# Fitting a minibinder to a charged patch of glutaredoxin

A charged protein surface poses a chemical problem: it is already comfortable in water. A binder has to replace the water it displaces with something at least as good. The site considered here, on glutaredoxin, mixes arginines, lysines and acidic residues with a few nonpolar side chains, spread over helix, strand and loop.

Our starting point is a helical minibinder of 74 residues. All structures and effects on binding below come from computation, not experiment.

Target sequence: MKRVVLYVADKCPHCKEAQRYLDSKGIKYRLTNAKMQRGRKELEAIGARSVPVLKIGDQMMAGWNQKNFDKMYNS

Starting binder: SSEEVDPEDAAEIIKAAVSQGNYEAAWKYVKDFAKENGIEEMAEVAIRLAEKYPDDEDIKTMVKIIKEYLKAQQ

A model of the two together, with the target as the first chain:
């Protein structure tokens, strides 16, 4: 099962949308905020410029798209 | 907790960074990780990288660099 990390920021509607979907599917994920040290360092390492970002295994998804998420998660 | 460090997560972050061509950022992440979590934990991450991506030439190079760096820290 692929490991999922959801990178968020405060006042982020698309982050909330992604989170609701993951919760509704019972998918385990690590939630981290871009203001937290770990989240900031991870986002910097992967070159992400805005949230939401999802790390799905060793792949990255910039922005939230349900079809892209399902494709990456199930591949 | 969501902020706990897991060697598998760190390995996947490094792989993702390398796959994006962000080699300098990947290296900075490695150095910061080793300073914050210790050289033993970073060595575990290097092992996970080598095990998960044995045929990735860029990862193999990164693992060599990590190992040399960790030797210098001892």
């Amino acid at each position: 099962m692929k490991r999922v990390v959801l990178y968020v920021a405060d006042k982020c509607p698309h982050c909330k949308e992604a989170q609701r979907y993951l919760d509704s599917k019972g998918i385990k994920y690590r939630l981290t905020n871009a203001k937290m040290q770990r989240g900031r360092k991870e986002l910097e390492a992967i070159g992400a410029r805005s949230v939401p970002v999802l790390k799905i295994g060793d792949q990255m998804m910039a922005g939230w798209n349900q079809k892209n998420f399902d494709k990456m998660y199930n591949s | 907790s969501s902020e706990e460090v897991d060697p598998e997560d760190a390995a996947e972050i490094i792989k993702a960074a390398v796959s994006q061509g962000n080699y300098e950022a990947a290296w900075k992440y490695v150095k910061d990780f080793a300073k914050e979590n210790g050289i033993e934990e970073m060595a575990e991450v290097a092992i996970r990288l080598a095990e998960k991506y044995p045929d990735d030439e860029d990862i193999k190079t990164m693992v060599k660099i990590i190992k040399e760096y960790l030797k210098a820290q001892q």

Each design makes one edit to the baseline, meaning the best binder so far, and is compared with it.

## 1. V5A

Binder Val5, in the N-terminal loop, only grazes target Arg38. What is the verdict on V5A?

Prediction: highly beneficial, and V5A joins the baseline. Ala5 still only grazes Arg38, while binder Glu12 gains a contact with target Asp58. The smaller side chain may let the loop and neighboring helix settle better, though the contacts hardly explain so large a gain.

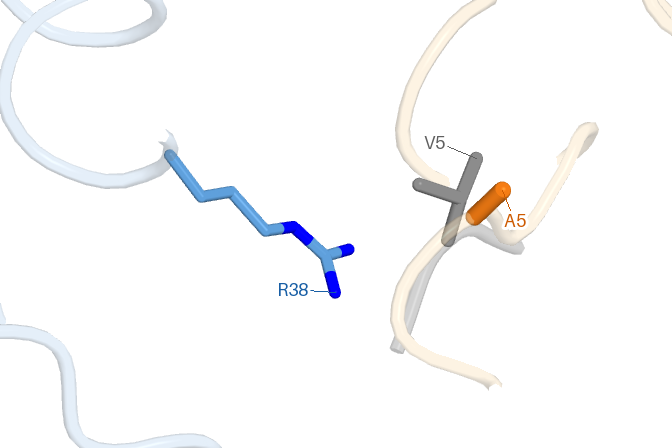
V5A beside target Arg38, with the old side chain in gray, the new one in orange and target residues in blue. Throughout, dashed lines are the polar contacts of just the one model drawn; the text counts only contacts that most of the models share.

## 2. I13Q

Binder Ile13, on helix 1, rests against target Glu42, Ile46 and Lys55. If we introduce I13Q, does binding go down?

Prediction: yes, it drops sharply. No reliable bound arrangement emerges. Glutamate and lysine have hydrocarbon stems beneath their charged tips, and together with Ile46 these probably form a nonpolar seat that suits an amide poorly.

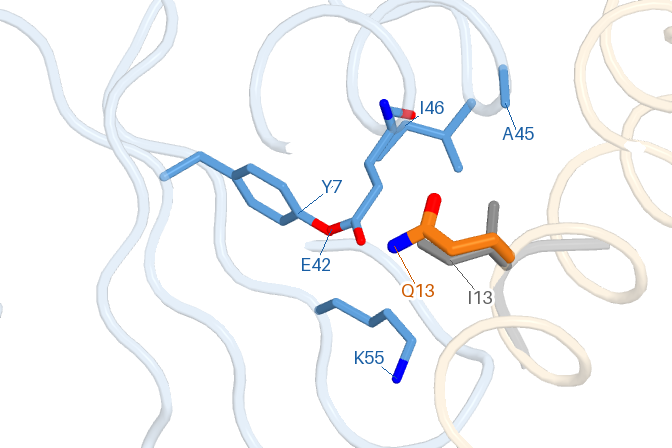
I13Q laid onto the baseline's pose, with target Glu42, Ile46 and Lys55.

## 3. Q20K

Further along helix 1, binder Gln20 lightly brushes target Ile46 and Met60. True or false: relative to the baseline, Q20K would favor binding.

Prediction: false; it would disfavor binding. Lys20 does lie against Ile46, but bringing a charge up to a nonpolar residue may cost more than the closer contact earns.

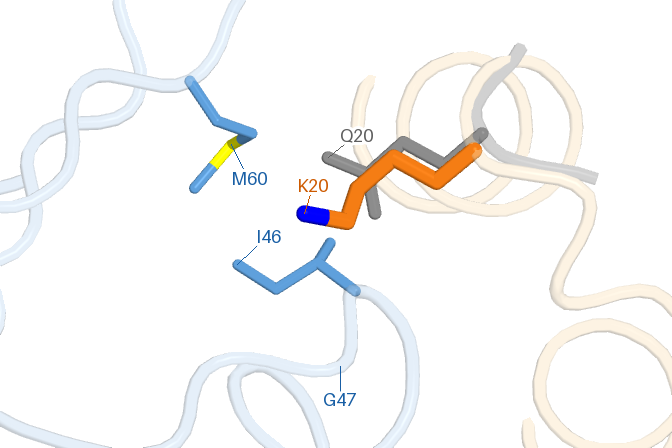
Q20K near target Ile46, Gly47 and Met60.

## 4. D32Q

Binder Asp32, on helix 2, sits against target Lys41. Does D32Q make this a weaker binder?

Prediction: yes, much weaker. The binder can no longer be placed with confidence. Although Asp32 forms no modelled salt bridge, its negative charge near Lys41 may supply an attraction that neutral glutamine lacks.

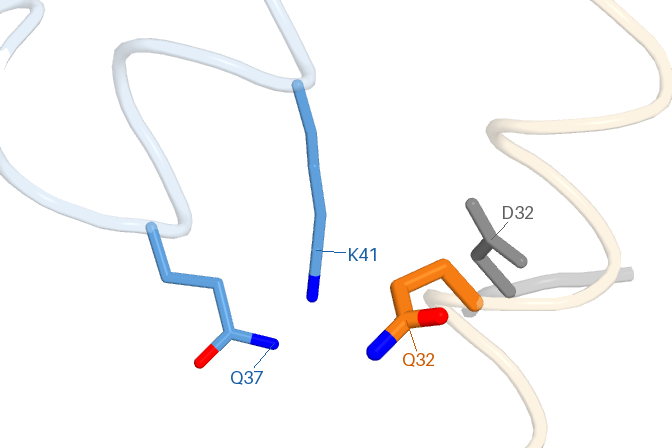
D32Q with target Gln37 and Lys41.

## 5. I13K

Binder Ile13 meets target Glu42, Ile46 and Lys55. If I13K were the only difference from the baseline, would binding remain the same?

Prediction: no, it would decrease greatly. The model offers no convincing complex. Lysine could in principle pair with Glu42, but it would also approach the like charge of Lys55, and it probably cannot reproduce isoleucine's compact nonpolar fit.

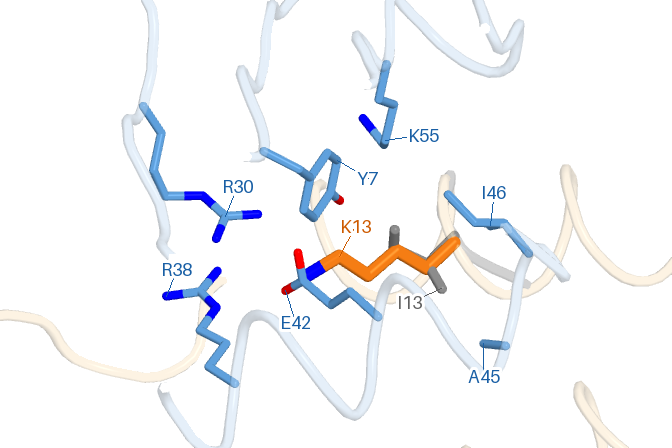
I13K laid onto the baseline's pose, with target Arg38, Glu42, Ile46 and Lys55.

## 6. E4P

Binder Glu4, in the N-terminal loop, makes a backbone hydrogen bond to target Arg38. Is E4P an upgrade over the baseline?

Prediction: no, it's a downgrade. Pro4 only skims Arg38, and the hydrogen bond is gone. The edit removes a negative charge near an arginine and changes the loop's preferred shape, and either could contribute.

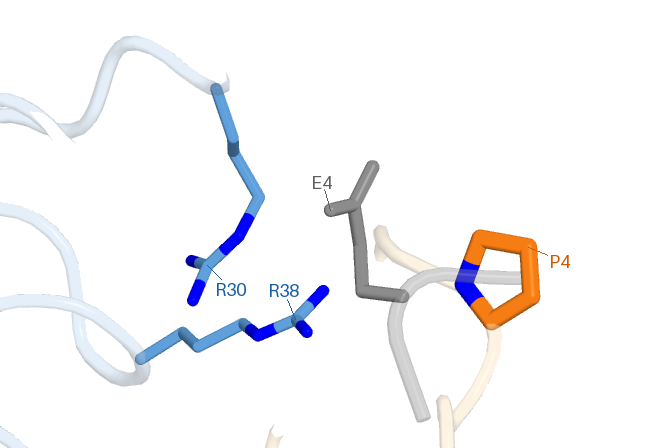
E4P beside target Arg30 and Arg38.

## 7. I13L

This edit swaps binder Ile13, nestled against target Glu42, Ile46 and Lys55, for its isomer leucine. What is the verdict on I13L?

Prediction: highly detrimental. Leu13 touches the same residues, and binder Gln20 even gains contact with target Met60, so the contacts do not explain the loss. Shape may be responsible: isoleucine branches at the beta carbon and leucine one carbon further out, so they fill space differently.

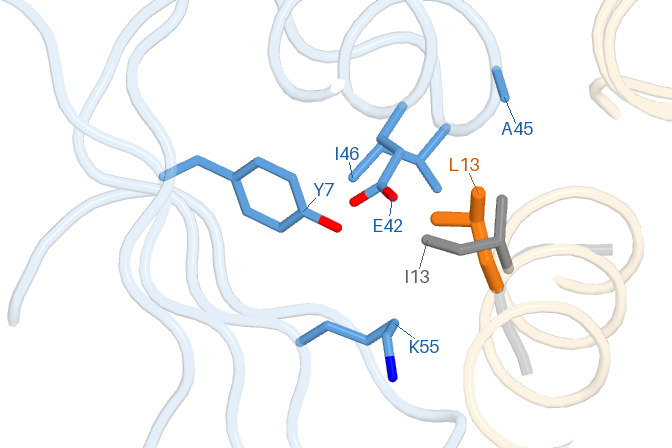
I13L among target Tyr7, Glu42, Ile46 and Lys55.

## 8. I13R

Here arginine takes the place of binder Ile13 beside target Glu42, Ile46 and Lys55. If we introduce I13R, does binding go down?

Prediction: yes, it drops steeply. No well-defined binding mode remains. A long, charged side chain likely fits this seat badly, especially with positive target residues close by.

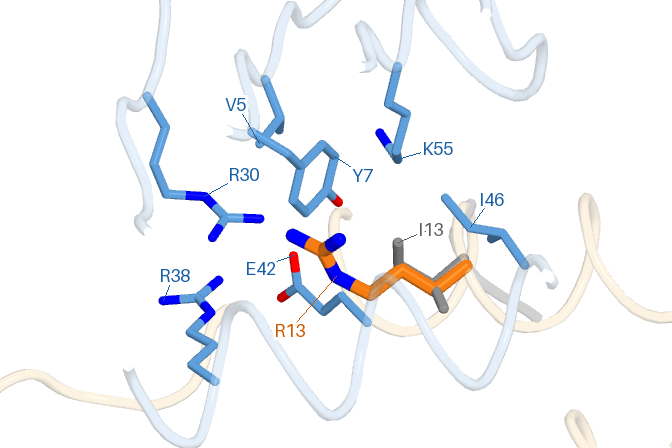
I13R laid onto the baseline's pose, with target Arg30, Arg38, Glu42, Ile46 and Lys55.

## 9. E12K

Binder Glu12, on helix 1, forms a salt bridge with target Lys55 and lies against target Gly57 and Asp58. True or false: E12K would favor binding over the baseline.

Prediction: false; it would strongly disfavor binding. The binder's placement becomes uncertain. Reversing the charge presumably turns attraction to Lys55 into repulsion, and nearby Asp58 does not appear to compensate.

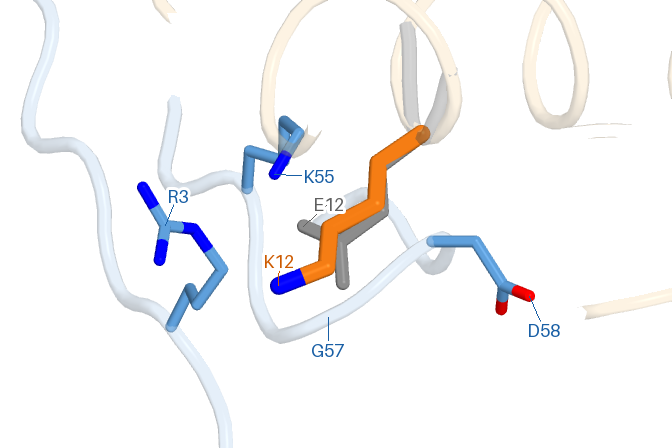
E12K laid onto the baseline's pose, with target Arg3, Lys55, Gly57 and Asp58.

## 10. E4N

Binder Glu4, with its backbone hydrogen bond to target Arg38, now becomes asparagine. Does E4N make this a weaker binder?

Prediction: yes, far weaker. There is no dependable complex to inspect. Asparagine keeps an ordinary backbone yet fares worse than proline, which suggests that the side chain matters too. Both edits remove a negative charge, a plausible shared cause, though that leaves the gap between them unexplained.

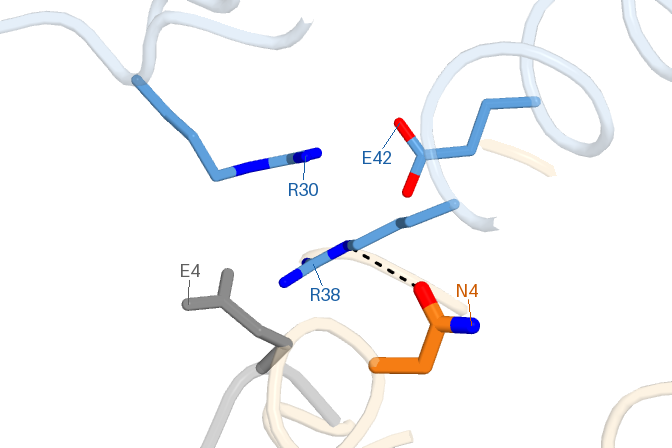
E4N near target Arg30, Arg38 and Glu42.

## 11. E41M

Binder Glu41 sits on helix 3 and has no lasting contact with the target. If E41M were the only difference from the baseline, would binding remain the same?

Prediction: no, it would increase, so E41M is carried forward alongside V5A. Met41 has no lasting target contact either, so the interface offers no explanation. Methionine suits helices and might help indirectly, through the binder's own packing.

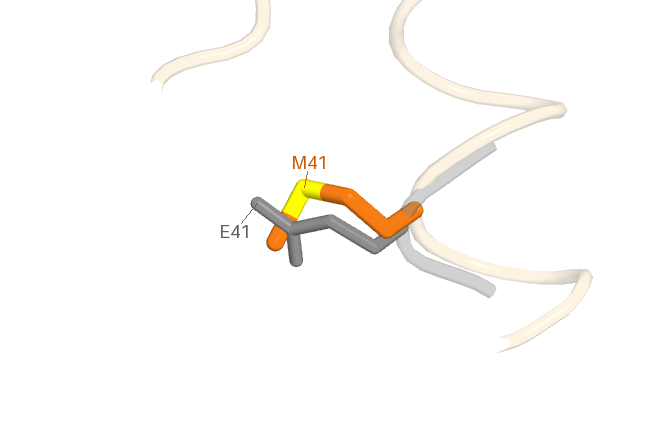
E41M on the binder, with no target residue close enough to draw.

## 12. D9L

Binder Asp9, on helix 1, forms salt bridges with target Arg3, Arg30 and Arg38. Is D9L an upgrade over the baseline?

Prediction: no, it's a major downgrade. The binder finds no trustworthy position on the target. Aspartate seems to act as the hub of this arginine cluster, and leucine offers neither the charge nor the side-chain hydrogen bonds for that role.

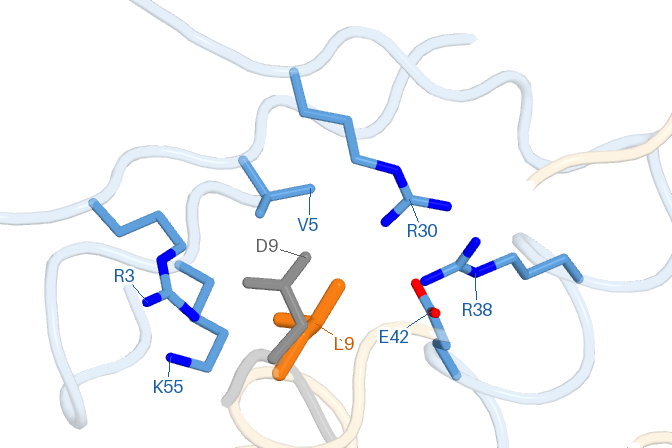
D9L with target Arg3, Arg30, Arg38 and Lys55.

## 13. A16K

Binder Ala16, on helix 1, makes only glancing contact with target Ile46 and Asp58. What is the verdict on A16K?

Prediction: highly detrimental. The modelled complex loses its definition. Asp58 might seem a natural partner for lysine, but the new charge probably lands too close to the target's nonpolar Ile46 and Met60 to stay well hydrated.

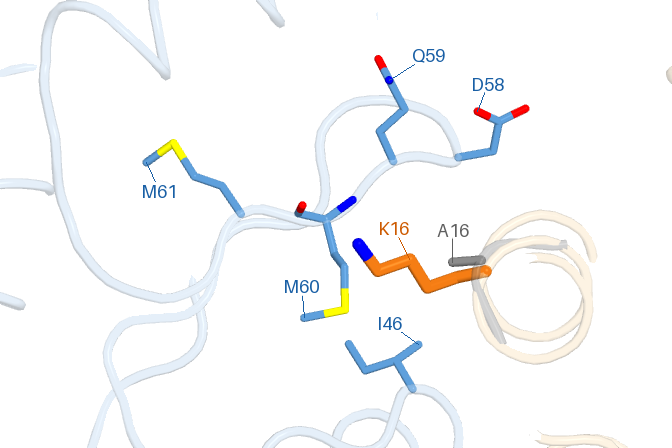
A16K laid onto the baseline's pose, with target Ile46, Asp58, Gln59 and Met60.

## 14. A17E

Next door, binder Ala17 just reaches target Ala45 and Ile46. If we introduce A17E, does binding go down?

Prediction: yes, it falls a long way. No credible docked structure results. Glutamate may crowd the end of the target helix or partly bury its charge against nonpolar residues, and this design alone cannot separate the two.

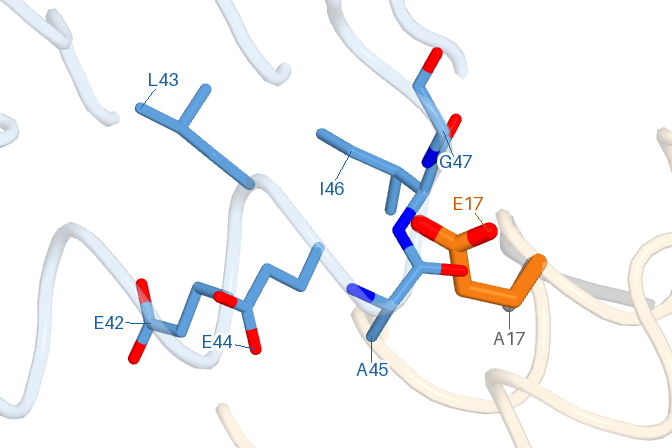
A17E laid onto the baseline's pose, with target Glu42, Ala45 and Ile46.

## 15. D6Y

Binder Asp6, in the loop leading into helix 1, makes a salt bridge with target Arg3. True or false: relative to the baseline, D6Y would favor binding.

Prediction: false; it would heavily disfavor binding. Tyr6 leans on target Arg38 instead, and binder Tyr29 picks up contact with target Glu42. The added packing is apparently a poor trade for the lost charge pair.

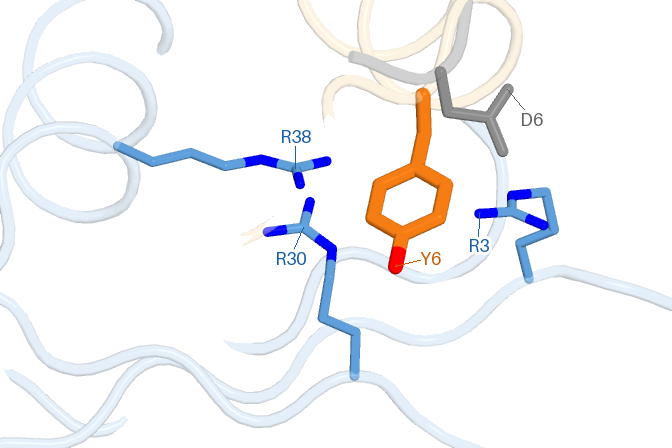
D6Y near target Arg3, Arg30 and Arg38.

## 16. I13V

In the current baseline, binder Ile13 presses against target Glu42 and Lys55. Does I13V make this a weaker binder?

Prediction: yes, weaker, though less so than with the other replacements here. Val13 keeps both contacts. Valine shares isoleucine's beta branch but is one carbon smaller, which suggests that this seat rewards both the branching and the full volume.

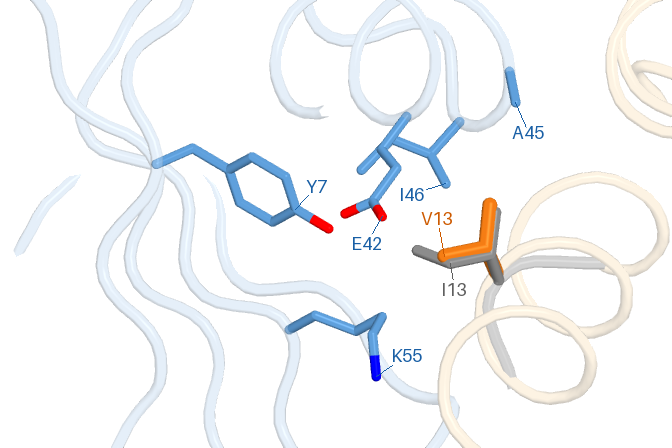
I13V among target Tyr7, Glu42, Ile46 and Lys55.

## 17. A16I

Binder Ala16, only lightly in touch with target Ile46 and Asp58, now becomes isoleucine. If A16I were the only difference from the baseline, would binding remain the same?

Prediction: no, it would increase greatly, and A16I joins the baseline. Ile16 fits against target Ile46, Lys55, Asp58, Gln59 and Met60. It likely fills space that alanine leaves empty, without the charge that lysine brings.

The surroundings adjust too. New salt bridges link binder Asp9 to target Lys55 and binder Lys28 to target Glu44. Binder Gln20 takes over from binder Asn22 in hydrogen bonding to the backbone of target Ile46.

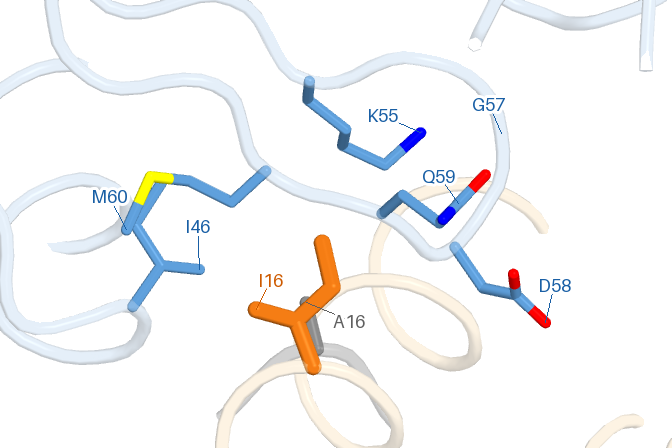
A16I with target Ile46, Lys55, Asp58, Gln59 and Met60.

## 18. K15A

Binder Lys15, on helix 1, lies against target Asp58. Is K15A an upgrade over the baseline?

Prediction: no, it's a sideways move, and the baseline keeps Lys15. Ala15 makes no persistent target contact, yet little changes. The lysine's contact is not a modelled salt bridge and probably contributes little despite the opposite charges.

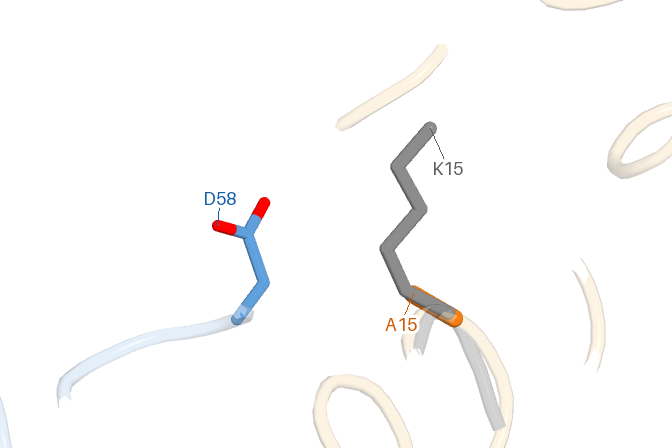
K15A beside target Asp58.

## The best design

The best design combines V5A, E41M and A16I. It is predicted to bind far better than the starting binder, and its interface is modelled with confidence.

Final binder: SSEEADPEDAAEIIKIAVSQGNYEAAWKYVKDFAKENGIEMMAEVAIRLAEKYPDDEDIKTMVKIIKEYLKAQQ

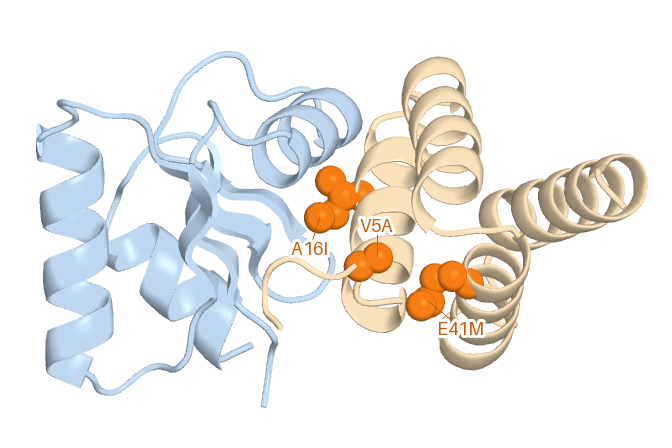
The whole final complex, with the target in pale blue, the binder in pale orange and the side chains that differ from the start as orange spheres.

## What this target wants

The predictions favor an acidic face toward the target's basic residues. Binder Asp9 is central, pairing with target Arg3, Arg30, Arg38 and Lys55, while binder Asp6 and Glu12 reinforce the links to Arg3 and Lys55 respectively. Binder Glu4 and Asp32 also look worth keeping, even without modelled salt bridges.

Further along helix 1, they favor nonpolar side chains of a particular shape. Isoleucine beats every alternative tried at binder position 13, including leucine and valine. At binder position 16, isoleucine reaches between target Ile46 and Met60 and does far better than alanine.

Elsewhere on the binder, the predictions prefer glutamine to lysine at position 20 and accept either lysine or alanine at 15. They also favor Ala5 and Met41, for reasons the contacts leave open.

The changes predicted to hurt are stripping charge from those interface acids, reshaping binder Ile13, and adding positive charge at binder positions 13, 16 or 20 or negative charge at 17. Overall, the predictions favor a binder that meets the arginines with carboxylates and covers the nonpolar patch beside them with closely fitting hydrocarbon.